Researcher: The target is glutathione synthase from Chryseobacterium. Its site consists mostly of strands, with neighbouring helix and loop residues, and the binder is a helical minibinder of 77 residues.

Target sequence: MLSKNFTKAEFVLNNENQYQLEYGKDEIGEGSNLTIERKKENGEFETVQANITRLNDRIFIKWSEPFDGRLIFEN

Starting binder: SLVRRLLRSQRQIIRTLRQALAAARAGEPGLTERQFRYYRESLAEFKRVAREEGDDSEEVRSAIREVEELLAELAAQ

Predicted complex (target, then binder):
């Protein structure tokens, strides 16, 4: 299992008024086993059911608000 | 690094703003006030992080300039 941290500042507001992160499949693999975790104030992580969509070699992770967290994946 | 990850985000914003500008020039609605506020705040955060990390590379400067120019053009529509 591999992980990649992200901060709330990395989210981008899209044309559907959702906040999204974008990764390449060369960074995180095909995305079939992605887990998205939000970092709580106490430093613990919790799983969130973010919307994951795929287009070509890009993977998009969408949520209703930006947050600090991490992506857990297998490569 | 954080500045490198935020540069990626600003480049996505540039693509979005270019599309919005083309649409506005074609007579479609421009950005909403909420969208202007968001993009300006995002740029301000990027500038702050770049300053804190001491990154004055051409890549960073160019992205800042382009976002600023696109927002100014969209505001004038």
């Amino acid at each position: 299992m591999l992980s990649k941290n992200f901060t709330k500042a990395e989210f981008v507001l899209n044309n559907e008024n959702q906040y999204q992160l974008e990764y390449g499949k060369d960074e995180i693999g095909e995305g079939s086993n992605l887990t998205i975790e939000r970092k709580k104030e106490n430093g613990e992580f919790e799983t969130v059911q973010a919307n994951i969509t795929r287009l070509n070699d890009r993977i998009f992770i969408k949520w209703s608000e930006p947050f600090d967290g991490r992506l857990i994946f297998e490569n | 690094s954080l500045v490198r990850r935020l540069l990626r985000s600003q480049r996505q914003i540039i693509r979005t703003l270019r599309q919005a500008l083309a649409a506005a020039r074609a007579g479609e609605p421009g950005l909403t006030e909420r969208q202007f506020r968001y993009y300006r705040e995002s740029l301000a955060e990027f500038k702050r992080v770049a300053r804190e990390e001491g990154d004055d590379s051409e890549e960073v400067r160019s992205a800042i300039r382009e976002v600023e120019e696109l927002l100014a053009e969209l505001a004038a529509q």

How do they meet?

Modeller: Every structure and outcome here is a computed prediction, not a measurement. The binder's first helix lies against target Ala9, Glu10 and Val12, with its Arg5, Arg8 and Arg15 forming salt bridges to target Glu10, Glu27 and Glu22, respectively. Its second helix contributes Arg34 and Tyr38. Each variant is built on and compared with the best design so far, the reference.

Researcher: What does S9K+Q19R+E45M do?

Modeller: It ranks worse, so the start remains the reference. Binder Ser9 hydrogen-bonds to the backbone of target Glu10, whereas the longer lysine reaches the backbone of target Ala9 and Phe11. Binder Arg19 gains contact with target Phe60, but binder Arg5 loses its salt bridge, a cost the new contacts may not repay.

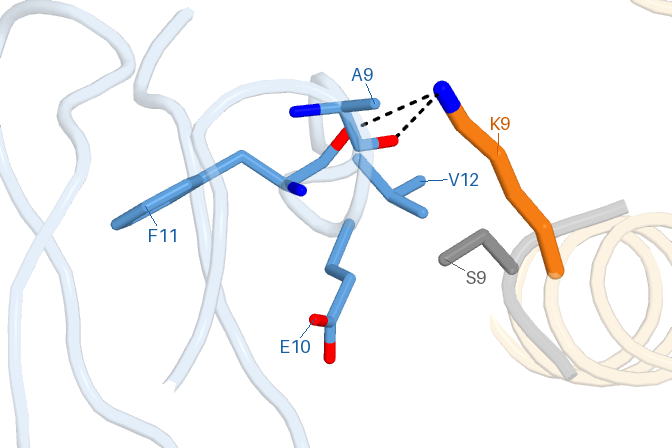
S9K near target Ala9, Glu10, Phe11 and Val12, with the old side chain gray, the new one orange and target residues blue. In every panel, a dashed line is a polar contact in that particular model; the description keeps to bonds found in a majority of the models.

Researcher: And L2E+R5A+Y38N?

Modeller: That ranks worse, with no reliable placement on the target. It removes binder Arg5's charge and the Tyr38 ring that rests against target Val12, Leu13 and Tyr19. Binder Leu2, near target Glu10, also becomes acidic. Any of these could contribute.

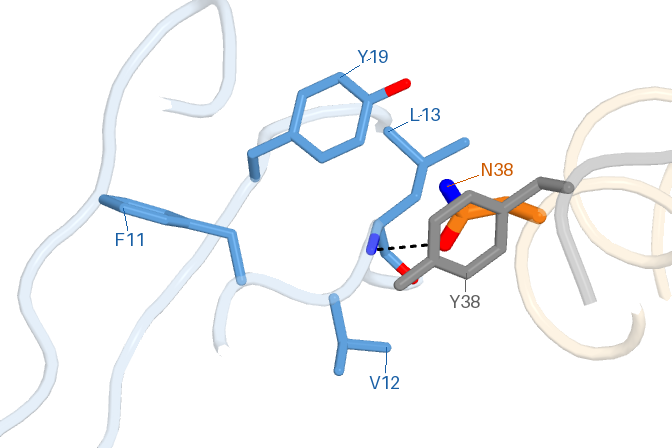
Y38N with target Phe11, Val12, Leu13 and Tyr19.

Researcher: How does R15Q+R34K+S42Q fare?

Modeller: It ranks better and becomes the reference. Binder Ser42 has no lasting contact, but glutamine reaches far enough to hydrogen-bond to the backbone of target Ala9 and Phe11. Binder Lys34 keeps arginine's hydrogen bond to target Asn17 and adds packing against target Leu13. These gains plausibly outweigh losing binder Arg15's salt bridge, though no substitution is tested alone.

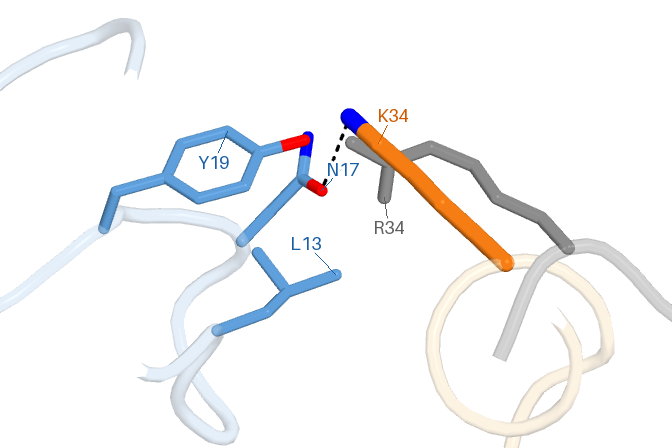
R34K beside target Leu13, Asn17 and Tyr19.

Researcher: What about R5H+Q12I+Y38F?

Modeller: This variant ranks far worse, and its position is uncertain. Histidine, mostly neutral, is a poor salt-bridge partner for target Glu10. Isoleucine cannot reproduce binder Gln12's hydrogen bond to target Glu22, and phenylalanine lacks the hydroxyl of binder Tyr38, which bonds to the backbone of target Phe11. Lost polar contacts are a likely cause.

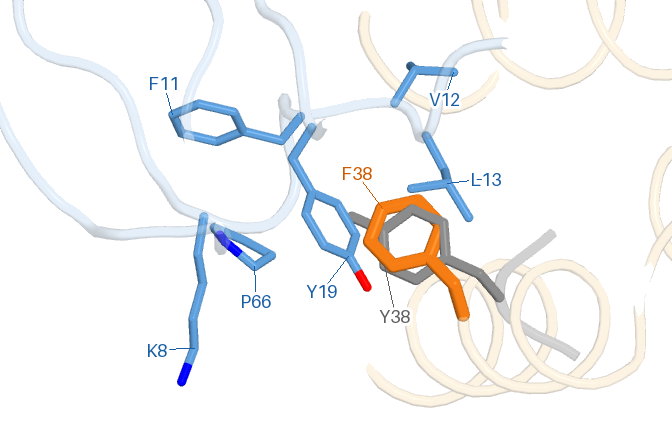
Y38F among target Phe11, Val12, Leu13 and Tyr19.

Researcher: Where does R8A+K34R land?

Modeller: It ranks far worse, without a dependable binding arrangement. Alanine cannot supply binder Arg8's salt bridge to target Glu27 or its hydrogen bond to the backbone of target Glu22. Since the starting binder docks with Arg34, R8A is the likelier cause.

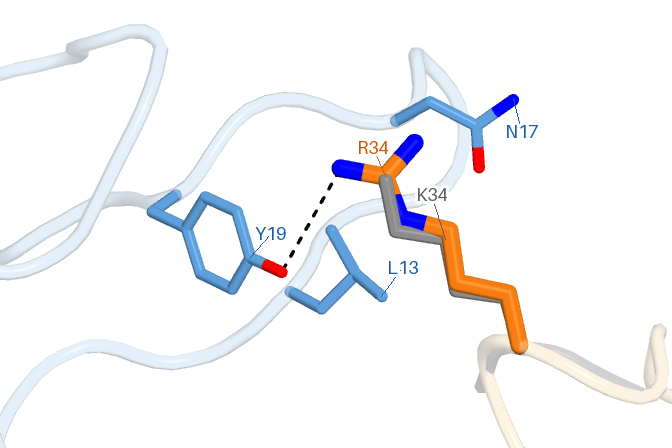
K34R near target Leu13, Asn17 and Tyr19.

Researcher: What happens with T16L+E28R?

Modeller: The pair ranks better and is carried forward in the new reference. Binder Thr16 only grazes target Asn15, while leucine brushes the target from Val12 through Asn15. Binder position 28, in a loop, has no persistent contact either way. Leucine may cover the interface edge better, but such faint contacts do not explain the gain.

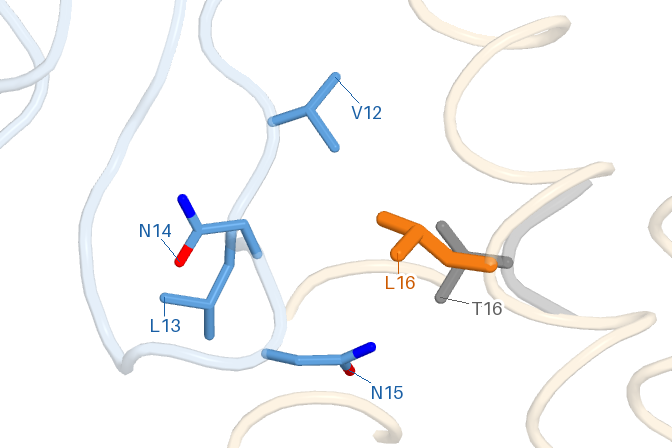
T16L alongside target Val12, Leu13, Asn14 and Asn15.

Researcher: And R5M+R8Y?

Modeller: It ranks far worse and cannot be placed confidently. The two binder arginines pair with target Glu10 and Glu27, and neither replacement is charged, so the first helix probably loses much of its attraction to those acidic residues.

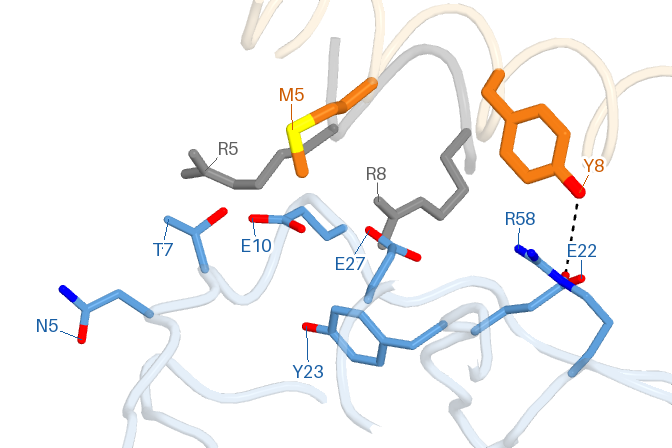
R8Y and R5M with target Glu10, Glu22, Glu27 and Arg58.

Researcher: How does L6F+Q12A compare?

Modeller: Far worse than the reference, with the docking unresolved. Binder Leu6 fits against target Ala9 and Glu10, where a rigid ring may be too bulky. Alanine also gives up binder Gln12's hydrogen bond, which in this reference goes to target Gln20.

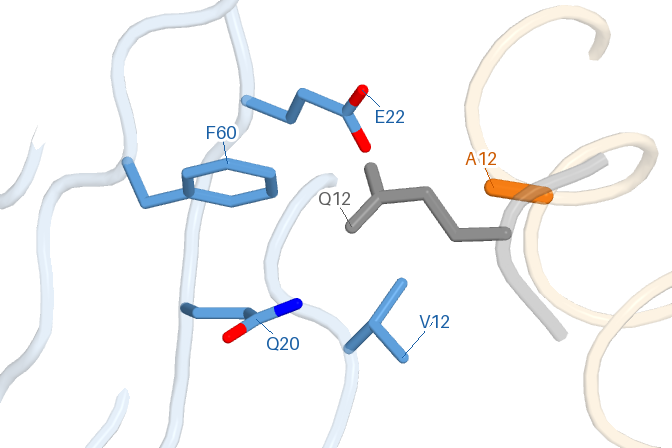
Q12A facing target Val12, Gln20, Glu22 and Phe60.

Researcher: What comes of S9T+E45L?

Modeller: It ranks far worse. Threonine keeps binder Ser9's contacts with target Glu10, and binder position 45 still just skims target Ala9. Binder Leu6 and Tyr39 lose packing against target Glu10 and Leu13, respectively, but these modest changes hardly account for so large a drop.

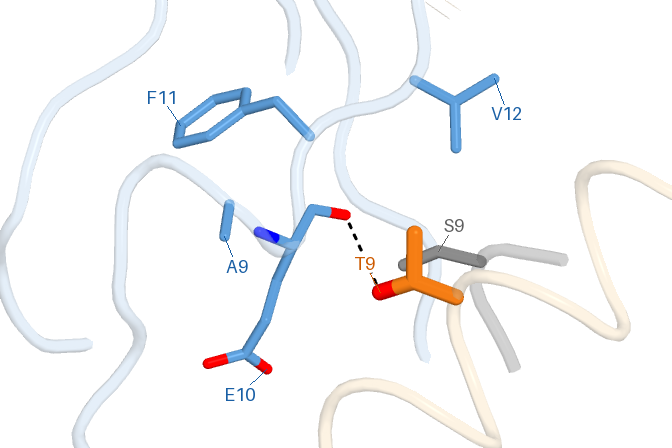
S9T beside target Ala9, Glu10, Phe11 and Val12.

Researcher: What about Q35D+Q42Y?

Modeller: That combination ranks far worse. Binder Gln35 lies against target Leu13 and hydrogen-bonds to target Asn15, while the shorter aspartate scarcely reaches that leucine. Binder Tyr42 keeps the backbone bond to target Ala9 but not Phe11, and binder Lys34 loses both its contacts. Despite gains elsewhere, the second helix seems less well seated.

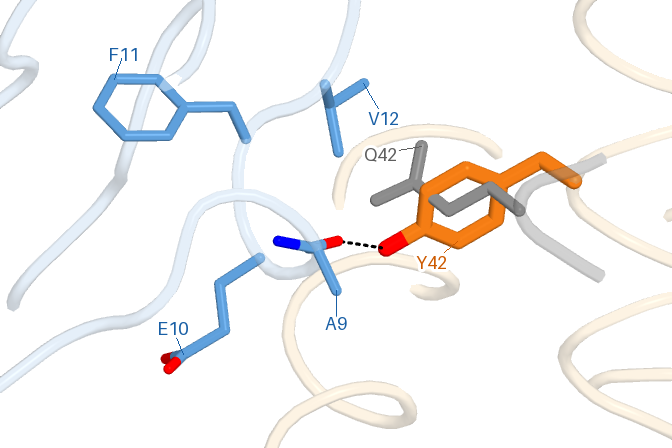
Q42Y next to target Ala9, Glu10, Phe11 and Val12.

Researcher: And R5M+Q42G?

Modeller: It ranks far worse, and no trustworthy pose emerges. Methionine cannot form the salt bridge to target Glu10, and glycine has no side chain to reach the backbone of target Ala9 and Phe11. Glycine also tends to destabilize helices, which may add to the cost.

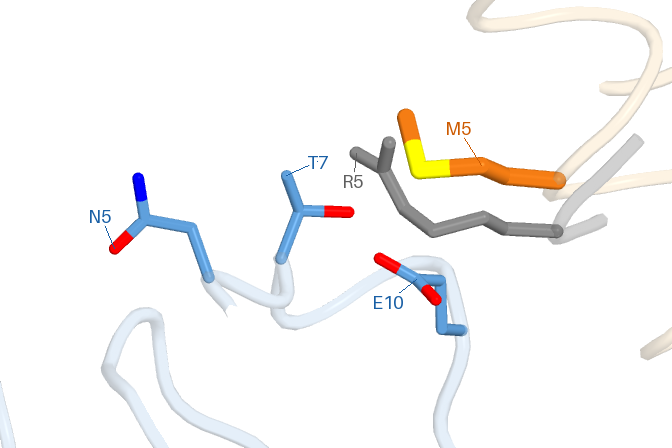
R5M near target Asn5, Thr7 and Glu10.

Researcher: How does K34Q+A72E do?

Modeller: It ranks about the same, so the reference stays. Like lysine, binder Gln34 rests against target Leu13, though its hydrogen bond goes to target Tyr19 instead of Asn17, apparently an even trade. Binder position 72, on the third helix, has no stable target contact in either form.

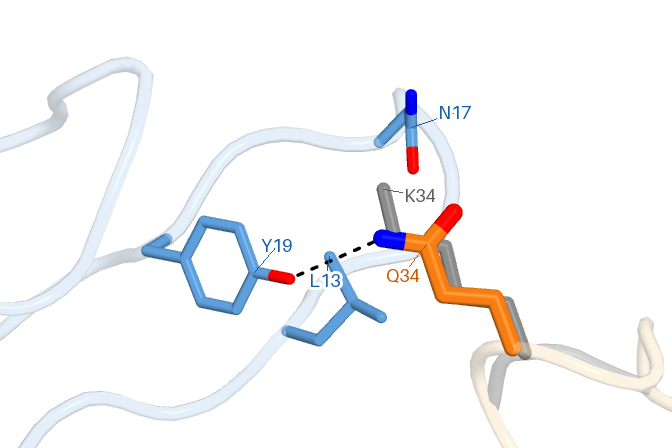
K34Q with target Leu13, Asn17 and Tyr19.

Researcher: What is the result for R5M+Q35R?

Modeller: A worse ranking. Binder Met5 still lies against target Glu10, but without a salt bridge. Binder Arg35 spreads over target Leu13, Asn14 and Asn15 yet loses glutamine's hydrogen bond, and binder Lys34 loses its bond to target Asn17. Packing alone seems not to replace these polar contacts.

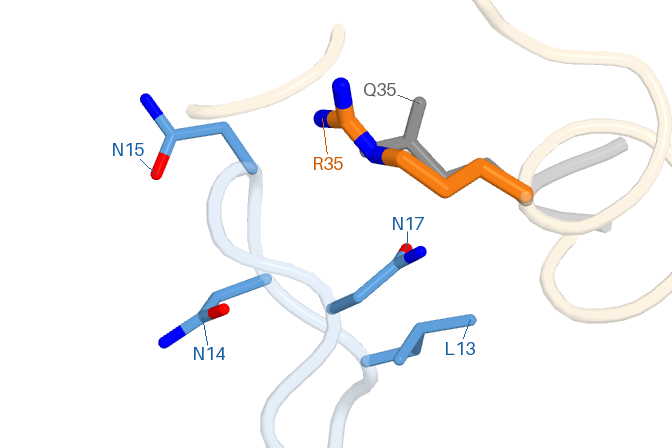
Q35R alongside target Leu13, Asn14, Asn15 and Asn17.

Researcher: And R5N+Q12Y+K34M?

Modeller: This one ranks far worse. Binder Asn5 offers target Glu10 a hydrogen bond in place of the salt bridge. Binder Tyr12 touches target Val12, Asn14 and Gln20 but drops the bond to that glutamine. Binder Met34 and Gln35 both lose their hold on target Leu13, so the cost may be spread across both helices.

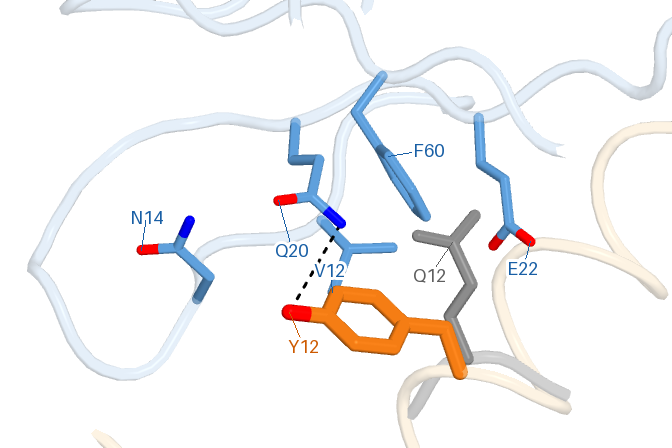
Q12Y among target Val12, Asn14, Gln20 and Glu22.

Researcher: Where does S9T+Q12L rank?

Modeller: Worse than the reference. Binder Thr9 again retains serine's contacts, and binder Tyr39 again loses its packing against target Leu13. Binder Leu12 stays against target Val12 and Glu22 but cannot hydrogen-bond to target Gln20, suggesting that glutamine's amide matters as well as its size.

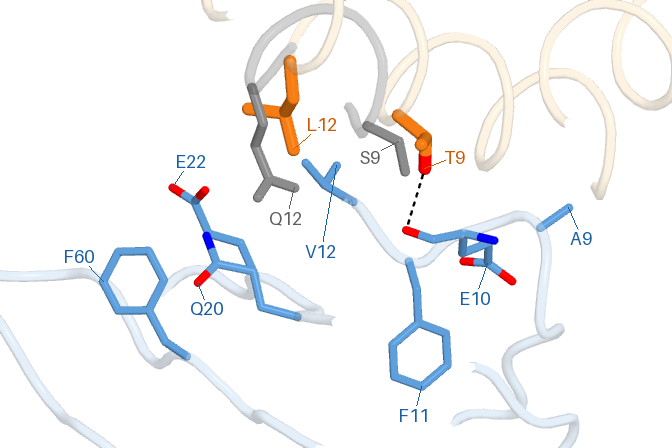
Q12L and S9T with target Glu10, Val12, Gln20 and Glu22.

Researcher: What does L16T+R28E+K34R give?

Modeller: A far worse ranking. All three restore starting residues. Binder Thr16 lacks leucine's light contacts, while binder Arg34 stays against target Leu13 and bonds to target Tyr19 instead of Asn17. Binder Gln34 makes that same switch without apparent cost, so the switch alone is an unlikely explanation. Undoing the earlier T16L+E28R gain probably contributes.

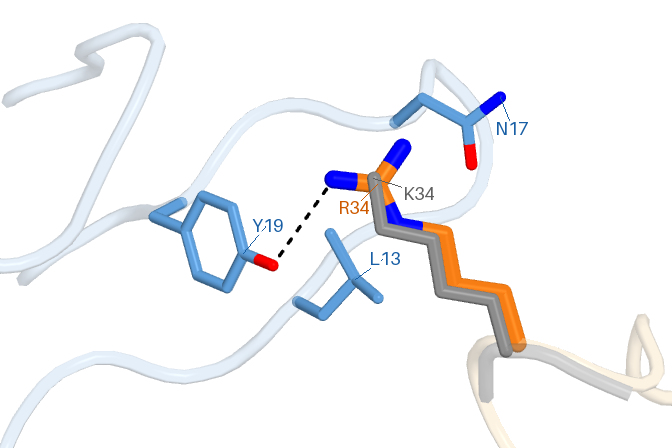
K34R beside target Leu13, Asn17 and Tyr19.

Researcher: How about R8K+Q12V+I13T?

Modeller: It ranks worse. Binder Lys8 preserves arginine's contacts, including the salt bridge to target Glu27. Binder Val12 keeps contact with target Val12 but loses target Gln20 and Glu22, and binder Thr13 only grazes the target valine that isoleucine covers. The smaller side chains at 12 and 13 look the likelier cause.

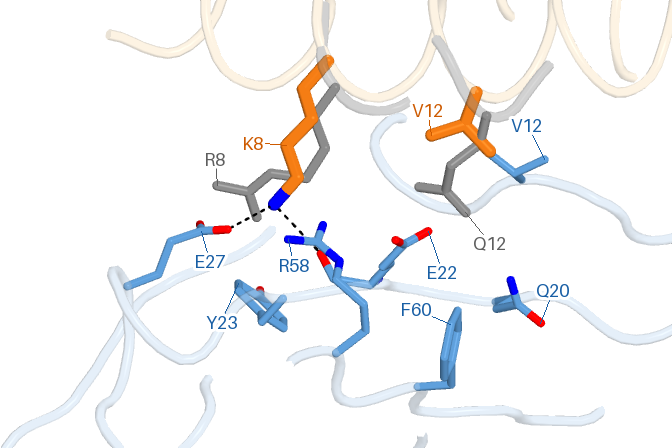
R8K and Q12V near target Val12, Gln20, Glu22 and Glu27.

Researcher: And R5H+I13Y+L16N?

Modeller: The variant ranks far worse, with a placement too uncertain to assign contacts. Histidine probably forfeits the salt bridge to target Glu10, tyrosine may crowd target Val12 where binder Ile13 fits, and asparagine makes binder position 16 polar. Their effects cannot be separated.

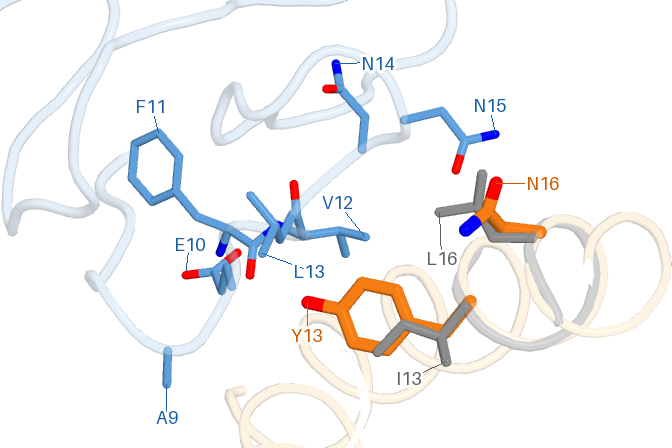
I13Y and L16N laid onto the reference's pose, with target Ala9 through Asn15.

Researcher: Which design is best overall?

Modeller: The one carrying R15Q+T16L+E28R+R34K+S42Q. It ranks far better than the start and has a confidently predicted interface.

Its sequence: SLVRRLLRSQRQIIQLLRQALAAARAGRPGLTEKQFRYYREQLAEFKRVAREEGDDSEEVRSAIREVEELLAELAAQ

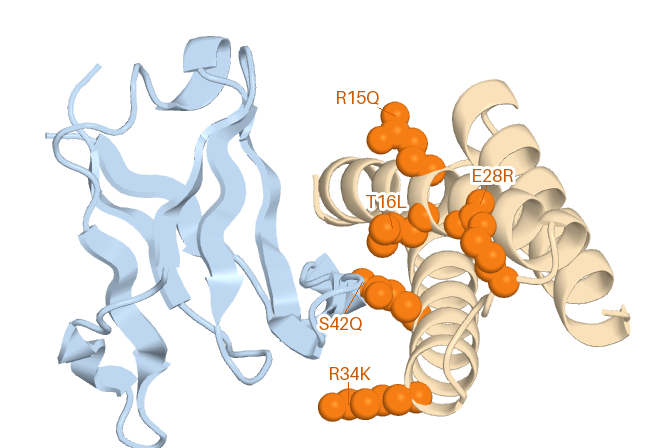
The whole final complex, with the target pale blue, the binder pale orange and side chains that differ from the start as orange spheres.

Researcher: What does this target want from a binder?

Modeller: The predictions favor hydrogen bonds to the target backbone between Ala9 and Leu13, packing around target Val12 and Leu13, and positive charges facing target Glu10 and Glu27. Since the substitutions come in groups, individual preferences are inferences.

On the binder's first helix, that means Arg5 and Arg8 for charge, though lysine makes the same contacts at 8. It also means aliphatic Leu6 and Ile13, a small Ser9, and Gln12, which both packs and hydrogen-bonds. Binder Leu16 and the loop's Arg28 are favored as a pair, for unclear reasons.

On the binder's second helix, Tyr38, Tyr39 and Gln42 bond to the target backbone. Binder positions 34 and 35 suit long side chains with polar tips that can lie against target Leu13 and still hydrogen-bond: lysine or glutamine at 34, glutamine at 35.

The predictions disfavor variants that neutralize binder positions 5 or 8, replace its Gln12, Ile13, Gln35, Tyr38 or Gln42, or enlarge its Leu6 or Ser9. Above all, they argue against giving up a well-placed polar contact for packing alone.